# Nanobody mutations against AF_1724

The target is the uncharacterized protein AF_1724 from Archaeoglobus fulgidus.

Target sequence: MEEKFRNCILGLAVGDALGMPVEGLSIENIRQLYGEVRDFLPSPYGDLNAGEWTDDTEQMVVLAESILETVYFDPENFAERLKRWFLETNSRRIGPSSTKAISNLMRGVHWTRAGVFSDTCGAAMRVAPIGLVYHFSLNLVERYAEISARVTHTGTAAIGGAVAVAVAIACNVLDFSDEEMLEEVLRRVEAYDNLLAEKIRYANEISDRDVEYAVEKLGNSISSLDVVPMAFYSYFAGKDFEESLIKAVNAGGDADSIAAICGAIKGAKGFAIPERWLEGLKDREFLEELATKLYELHMRIVKLT

Starting nanobody, numbered sequentially along the chain: QVQLVESGGGLVQAGGSLRLSCAASGSIFSIDAMGWYRQAPGKQRELVAAITSKGSTYYGDFVKGRFTISRGNAKNTVYLQMNSLSVEDTAVYYCAAKYTEYWGREYDYWGQGTQVTVSS

Predicted structure:
Amino acid sequence: MEEKFRNCILGLAVGDALGMPVEGLSIENIRQLYGEVRDFLPSPYGDLNAGEWTDDTEQMVVLAESILETVYFDPENFAERLKRWFLETNSRRIGPSSTKAISNLMRGVHWTRAGVFSDTCGAAMRVAPIGLVYHFSLNLVERYAEISARVTHTGTAAIGGAVAVAVAIACNVLDFSDEEMLEEVLRRVEAYDNLLAEKIRYANEISDRDVEYAVEKLGNSISSLDVVPMAFYSYFAGKDFEESLIKAVNAGGDADSIAAICGAIKGAKGFAIPERWLEGLKDREFLEELATKLYELHMRIVKLT
Amino acid sequence: QVQLVESGGGLVQAGGSLRLSCAASGSIFSIDAMGWYRQAPGKQRELVAAITSKGSTYYGDFVKGRFTISRGNAKNTVYLQMNSLSVEDTAVYYCAAKYTEYWGREYDYWGQGTQVTVSS
Repeated sequence: MEEKFRNCILGLAVGDALGMPVEGLSIENIRQLYGEVRDFLPSPYGDLNAGEWTDDTEQMVVLAESILETVYFDPENFAERLKRWFLETNSRRIGPSSTKAISNLMRGVHWTRAGVFSDTCGAAMRVAPIGLVYHFSLNLVERYAEISARVTHTGTAAIGGAVAVAVAIACNVLDFSDEEMLEEVLRRVEAYDNLLAEKIRYANEISDRDVEYAVEKLGNSISSLDVVPMAFYSYFAGKDFEESLIKAVNAGGDADSIAAICGAIKGAKGFAIPERWLEGLKDREFLEELATKLYELHMRIVKLT
Repeated sequence: QVQLVESGGGLVQAGGSLRLSCAASGSIFSIDAMGWYRQAPGKQRELVAAITSKGSTYYGDFVKGRFTISRGNAKNTVYLQMNSLSVEDTAVYYCAAKYTEYWGREYDYWGQGTQVTVSS
């Protein structure tokens, strides 16, 4: 169980760092510039070195530290920590929906009203700690994922995307089969956004097709309607962690979010992360310690119930 | 568009106090937050203190209650009162303002910085 927590957190950061250099590129642009991305690369803009991650991993850390402090998810604490993070971060890759929502919070708008009507994937990309800590109750995972999304996003696909990712992680920690996990995900997501549920189902159905076909059918934009289904496609299409992450990164578009989410879900299943990626990952020891703290929190909660 | 002018830096003995001022000028409709960041040689720039447009305050962990940020009543001005200064506080202190437009694009405005040097 602790290994699944570790591989989920590290897998998210690995996916983020792998996708970072090709964010915004088409599949054809990636082929022309790199052929196939298989390892960490520096940013073409000079802002990040190979193995460095972005706001995806940073916001995941913010959520993790929030629940480590409060034990149960407290949206007021999370909102407060997002404001602090926004003021402290050196990152310049913060999505516009998250930026606007945090700006609202800084202007005194309560977290119940600060979220923006948007379907971008910022809520789904950070949600992993909820799926890990609260996996003993899929209903609690769903409720906390929904509330955590609403702090910044009110779009139904954004909320449904966060639920999908958190539930998939929880199911994988519980050793559900891929079929059982998908059934739980779809049953819950349907209540938020039916198109998202249909696209996640289709992602599984086309898992034997190549990445170019999947991007044509599912999309690769920053929308949760694209990112979340593409992450599920990549999860199903790869035989191991490495194959899934290579497919996710080479999808292009919002590649860092697709790969971060795929890495989290694949890591939660217990797939081993290639050592060459762990060796190159910035702040690996910090992320390992964070995963251990989340596991210890989970164990403490289970003992009390 | 937004110009930030810092003042109040200088040389002080350990245990002493300084007060930094920053005045914002230019076309400002609303600012999400104003604050102070510092950078010592060979280190990354780090948050010292920030105050949001609603008046909430945030401090870097190293501050440990020694510094206080405040906003001027009639001005787009923030102050940083720095007490119990130590050699580790030696750095260039930058005033900053964060603004997010309606569509979510962020802007960071920075002053030129003011040197604070704490002698033992």

All structures and binding outcomes here are computed predictions, with no measurements behind them.

1. The first variant combines T52M in CDR2 with T100N and E101N in CDR3, and it underperforms the starting nanobody in silico. Neither molecule can be placed reliably on the target, so there are no contacts to explain the drop. The starting nanobody remains the parent sequence, meaning the best design so far, on which new mutations are made.

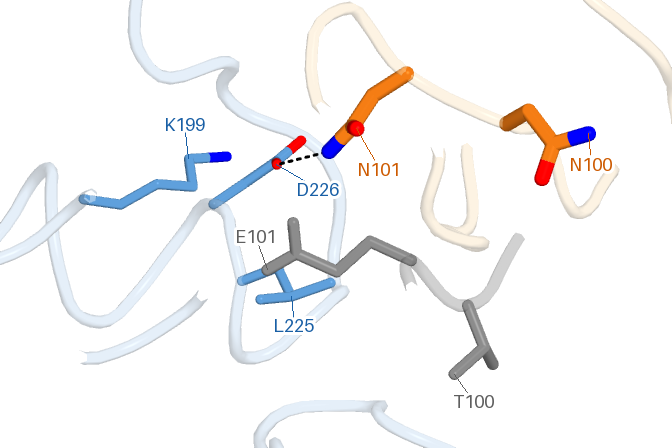
T100N and E101N near target K199, L225 and D226, with the old binder overlaid on the new pose, old side chains in gray, new ones in orange and target residues in blue. Dashes in these pictures mark polar contacts in a single prediction; the text follows the consensus of the predictions, so the two can differ.

2. Y58K, alone in CDR2, is predicted to bind more weakly than the parent sequence and is dropped. It trades an aromatic ring for a flexible, positively charged side chain. Tyrosine appears preferable here, but with no dependable binding mode for either design, the reason is unclear.

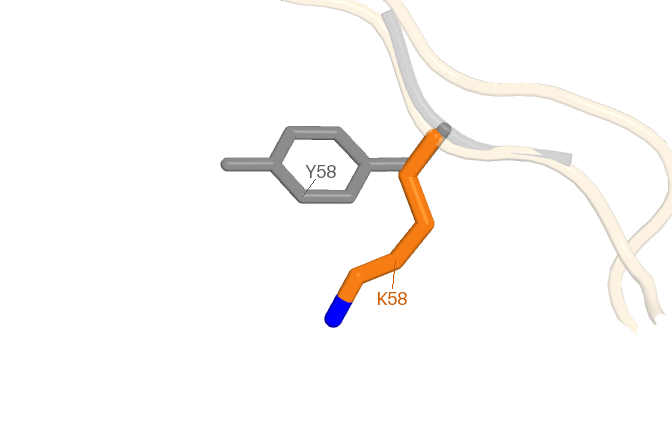
Y58K, with the old binder overlaid on the new pose and no target residue near enough to draw.

3. With S53I and Y58V in CDR2 and K98V in CDR3, the nanobody underperforms in silico. All three mutations introduce branched hydrophobic side chains, and the placement on the target stays uncertain. Their separate effects are unknown, and none is kept.

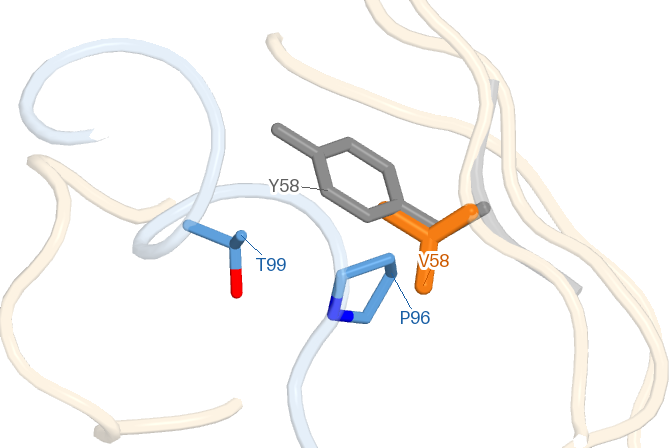
Y58V near target P96 and T99, with the old binder superimposed on the new pose.

4. Pairing Y58N in CDR2 with Y109H in CDR3 gives a variant predicted to bind more weakly. Two tyrosines become smaller polar residues, but there is no trustworthy complex in which to judge either change. The parent sequence stands.

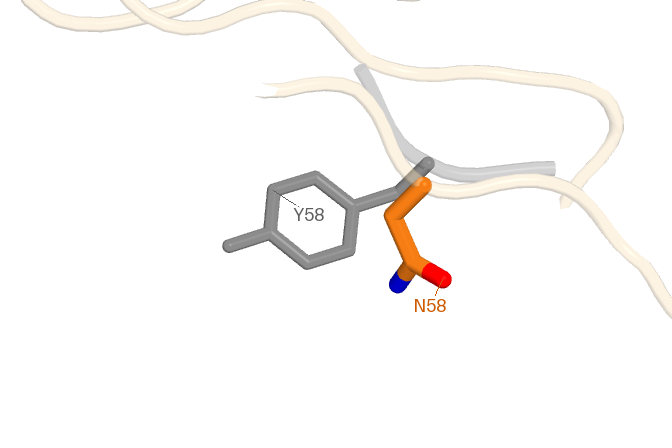
Y58N, with the old binder superimposed on the new pose and no target residue within drawing range.

5. The CDR3 mutations E101D, W103R and E106T together outperform the parent sequence in silico. The nanobody now has a well-defined position, with its T106 against target F86, while its D101 and R103 only graze target K100 and P96, respectively. These modest contacts hardly explain the gain. Removing a bulky tryptophan or a charge next to the F86 ring may help the loop settle, though no mutation is isolated. All three carry forward.

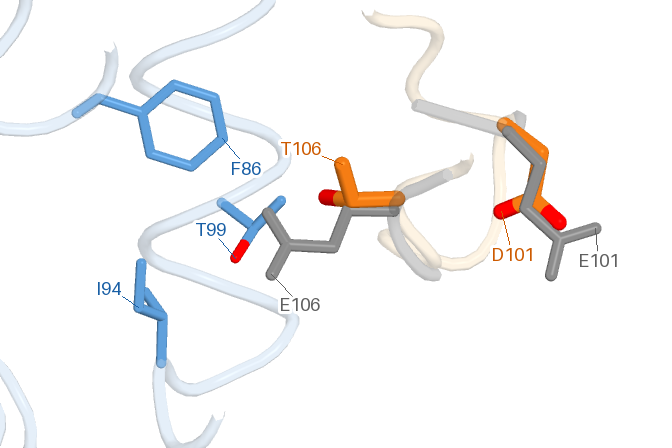
E106T and E101D beside target F86, I94 and T99.

6. D32R in CDR1, K54G in CDR2 and the reversion R103W in CDR3 yield a variant predicted to bind far more weakly. In the parent sequence, binder D32 hydrogen-bonds to target S103, rests against S103 and M106, and forms a salt bridge with R107, while binder K54 lies against target G108. The variant has no reliable placement at all. A long, positive arginine could plausibly crowd this site and repel target R107, but the other mutations may contribute. The set is discarded.

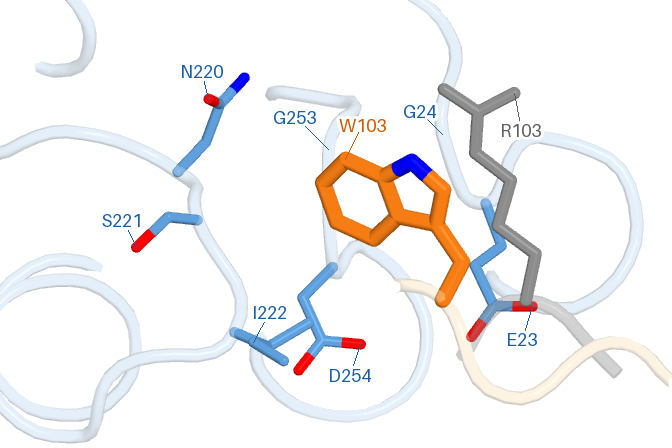
R103W with target E23, G24, N220, S221, I222, G253 and D254, the old binder overlaid on the new pose.

7. G104V in CDR3 performs about the same as the parent sequence in silico. Where glycine only brushes target P96, T99 and K100, valine sits firmly against them. Elsewhere, binder D108 gains a salt bridge with target R92, and binder T100 loses its packing against target T99. The gains and losses may cancel, and the valine is not adopted.

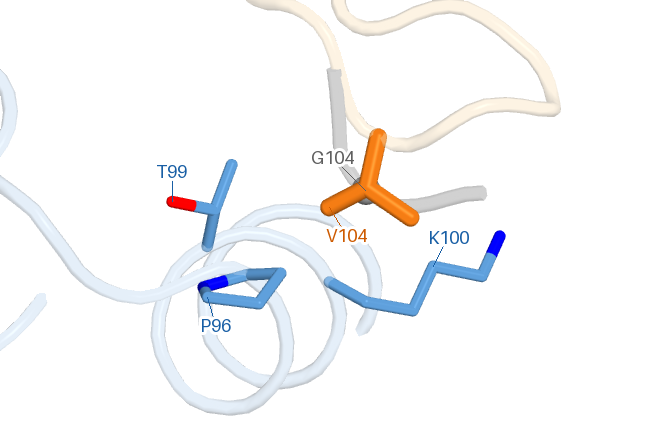
G104V beside target P96, T99 and K100.

8. A variant carrying K54G and S56D in CDR2 is predicted to bind far more tightly. Binder position 54 gives up its contact with target G108 and makes a backbone-to-backbone hydrogen bond with target M106, perhaps because glycine lets the loop bend closer. Binder S56 has no consistent partner, whereas D56 forms a salt bridge with target K83, despite lying near the negative target E80. Either new interaction could account for much of the gain, and both mutations enter the parent sequence.

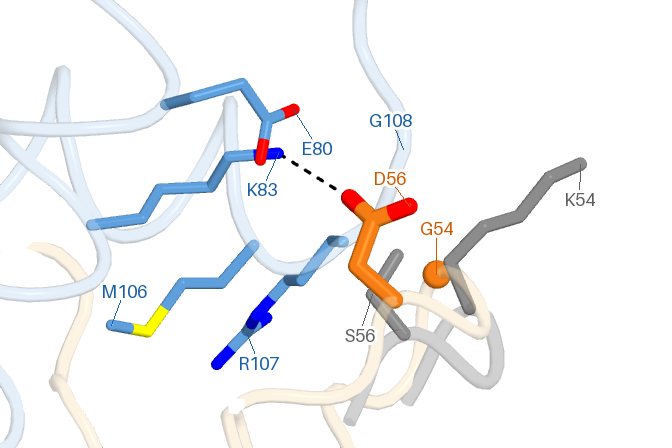
K54G and S56D with target E80, K83, M106, R107 and G108.

9. Making S30A and D32W in CDR1 along with T52I, S53W and Y58E in CDR2 causes the nanobody to underperform by a wide margin in silico. It no longer docks in a dependable way. Besides removing the carboxylate of binder D32, the set takes away the T52 hydroxyl, which hydrogen-bonds to the backbone of target M106. It also removes binder Y58, which hydrogen-bonds to target E80 and K83 and lies against K83, R84 and L87. Losing so much at once, while adding two large tryptophans, probably disrupts the fit. The parent sequence is retained.

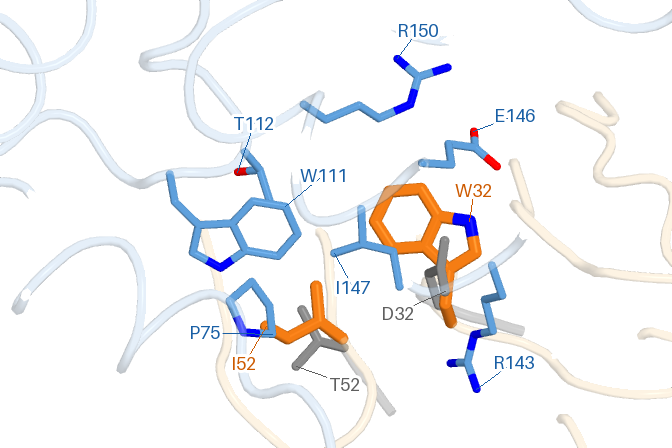
D32W and T52I with target P75, W111, T112, R143, E146, I147 and R150, the old binder overlaid on the new pose.

10. The combination of D32T in CDR1, Y59W in CDR2, and K98W and T106S in CDR3 is predicted to bind far more weakly. Binder T32 keeps its packing but loses the hydrogen bond to target S103, and its link to target R107 changes from a salt bridge to a hydrogen bond. Binder S106 only skims target F86 and T99. The tryptophans preserve existing contacts: W59 still hydrogen-bonds through its backbone to target R84, and W98 lies against target F86 and L87 as lysine does. Looser packing or added bulk might matter, but the contacts do not fully explain so large a drop. All four mutations are left behind.

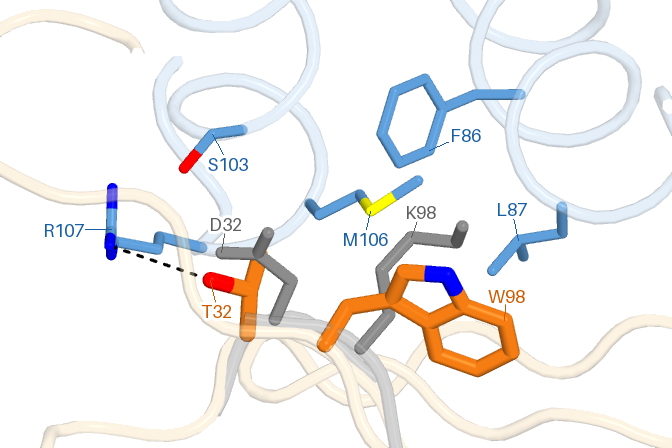
D32T and K98W among target F86, L87, S103, M106 and R107.

11. S30E in CDR1, together with Y102S, R103G, G104D and T106L in CDR3, slightly outperforms the parent sequence in silico. Binder E30 keeps the backbone hydrogen bond to target R107 and adds packing and a salt bridge with that arginine. Binder D104 sits against target P96 and K100, and L106 maintains the contact with target F86, while S102 and G103 have no stable target partner. Acids near basic residues and leucine beside an aromatic ring are plausible matches, although the small gain cannot be assigned to any one of them. This variant becomes the parent sequence.

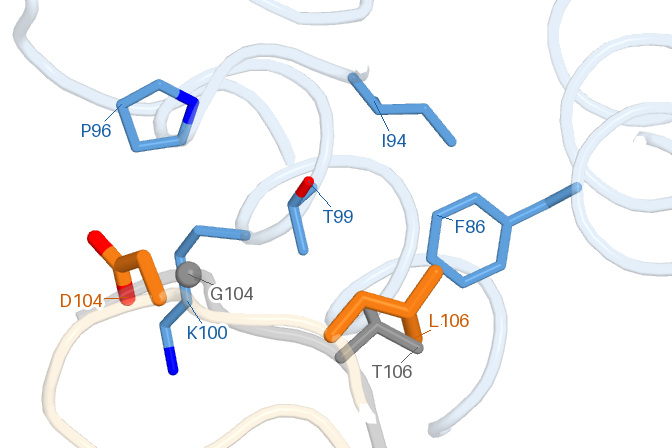
G104D and T106L with target F86, I94, P96, T99 and K100.

12. With T100H alone in CDR3, the nanobody is predicted to bind more weakly. Threonine fits against target T99 and S103, whereas histidine leans on target K100 and hydrogen-bonds to K100 and R107. Binder D104 trades its packing against target P96 for a salt bridge with K100, and binder L106 reaches target T99. Meanwhile, target R107 loses its salt bridge to binder D32 and its hydrogen bond to the backbone of binder E30. The larger ring seems to rearrange its surroundings at a cost the new bonds do not repay, so threonine stays.

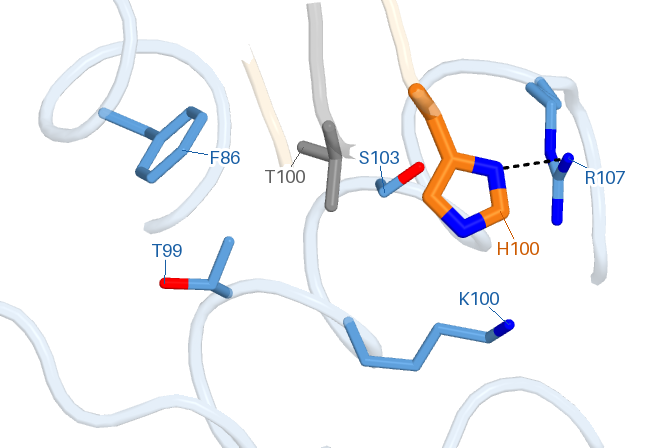
T100H among target F86, T99, K100, S103 and R107.

13. The CDR3 mutations S102Y, G103W and L106F slightly underperform the parent sequence in silico. Binder F106 still meets target F86 and extends to R92 and T99, while the new rings at binder positions 102 and 103 find no lasting contact. The contacts do not explain the small loss, though bulky residues might alter the loop's preferred shape. These mutations are not kept.

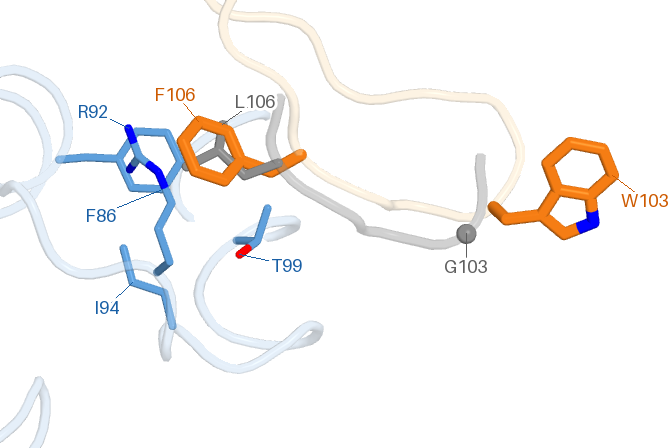
L106F and G103W with target F86, R92, I94 and T99.

14. D32V in CDR1 is predicted to bind about as tightly as the parent sequence. Valine still fits against target S103 and M106, but gives up the hydrogen bond to S103 and the salt bridge with R107. Also lost are the backbone hydrogen bond from binder E30 to target R107 and the packing of binder T100 and D104 against target S103 and P96, respectively. In return, binder T100 hydrogen-bonds to target R107, and binder D104 forms salt bridges with target K100 and R107. The arginine's new partners may compensate, suggesting that a charge at position 32 is dispensable in this background. The parent sequence keeps D32.

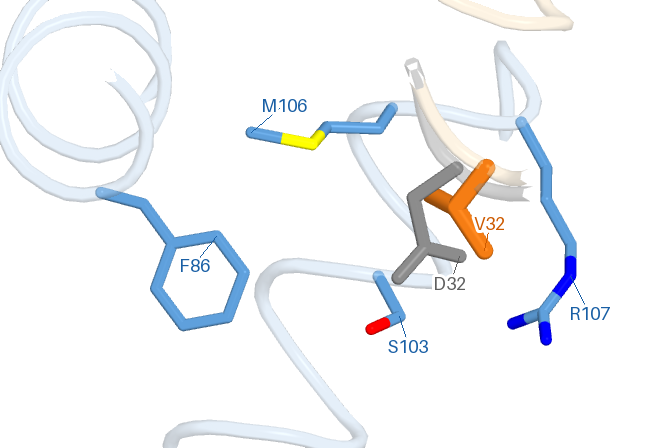
D32V with target F86, S103, M106 and R107.

The best design overall is variant 11, which is predicted to bind far more tightly than the starting nanobody and has a confidently modelled interface. Relative to the start, it carries S30E, K54G, S56D, E101D, Y102S, W103G, G104D and E106L.

Final sequence: QVQLVESGGGLVQAGGSLRLSCAASGSIFEIDAMGWYRQAPGKQRELVAAITSGGDTYYGDFVKGRFTISRGNAKNTVYLQMNSLSVEDTAVYYCAAKYTDSGDRLYDYWGQGTQVTVSS

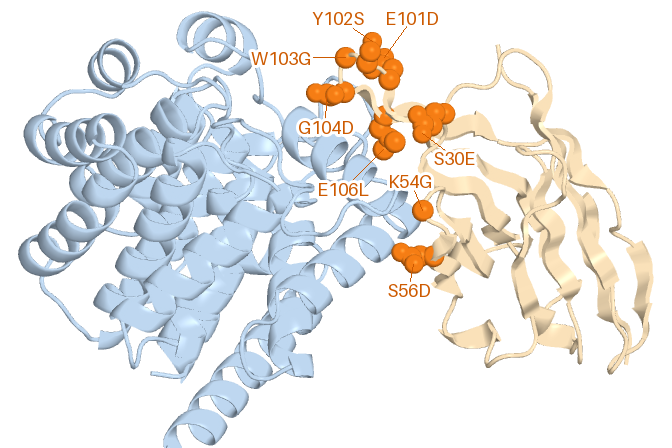
The whole final complex, with the target in pale blue, the binder in pale orange and side chains that differ from the start as orange spheres.

The predictions favor a binder that covers the mostly helical target surface between E80 and G108, pairing acidic side chains with its basic ones. Binder E30 and D32 meet target R107, D56 meets target K83, framework D61 meets target R84, and D104 lies beside target K100. Position 32 also accepts valine in the final background.

In CDR2, the favored arrangement is glycine at 54 with aspartate at 56, the pair behind the largest predicted gain. Binder G54 and T52 both hydrogen-bond to the backbone of target M106. Binder Y58 supplies a hydroxyl for target E80 and K83, and a ring that also rests against R84 and L87. Every variant replacing it underperforms in silico.

The target's hydrophobic F86 and L87 are covered in the model by binder A50, K98 and L106, while framework Y37 hydrogen-bonds to the L87 backbone. In CDR3, the predictions prefer compact threonine to histidine at position 100, and small residues suffice at 102 and 103.

They argue against loading the loops with bulk: every variant that introduces a tryptophan underperforms in silico, as does the one with arginine at position 32, though always alongside other mutations. Extra contacts at a mutated position are not enough either, since G104V and T100H both add some, cost others nearby, and bring no predicted gain.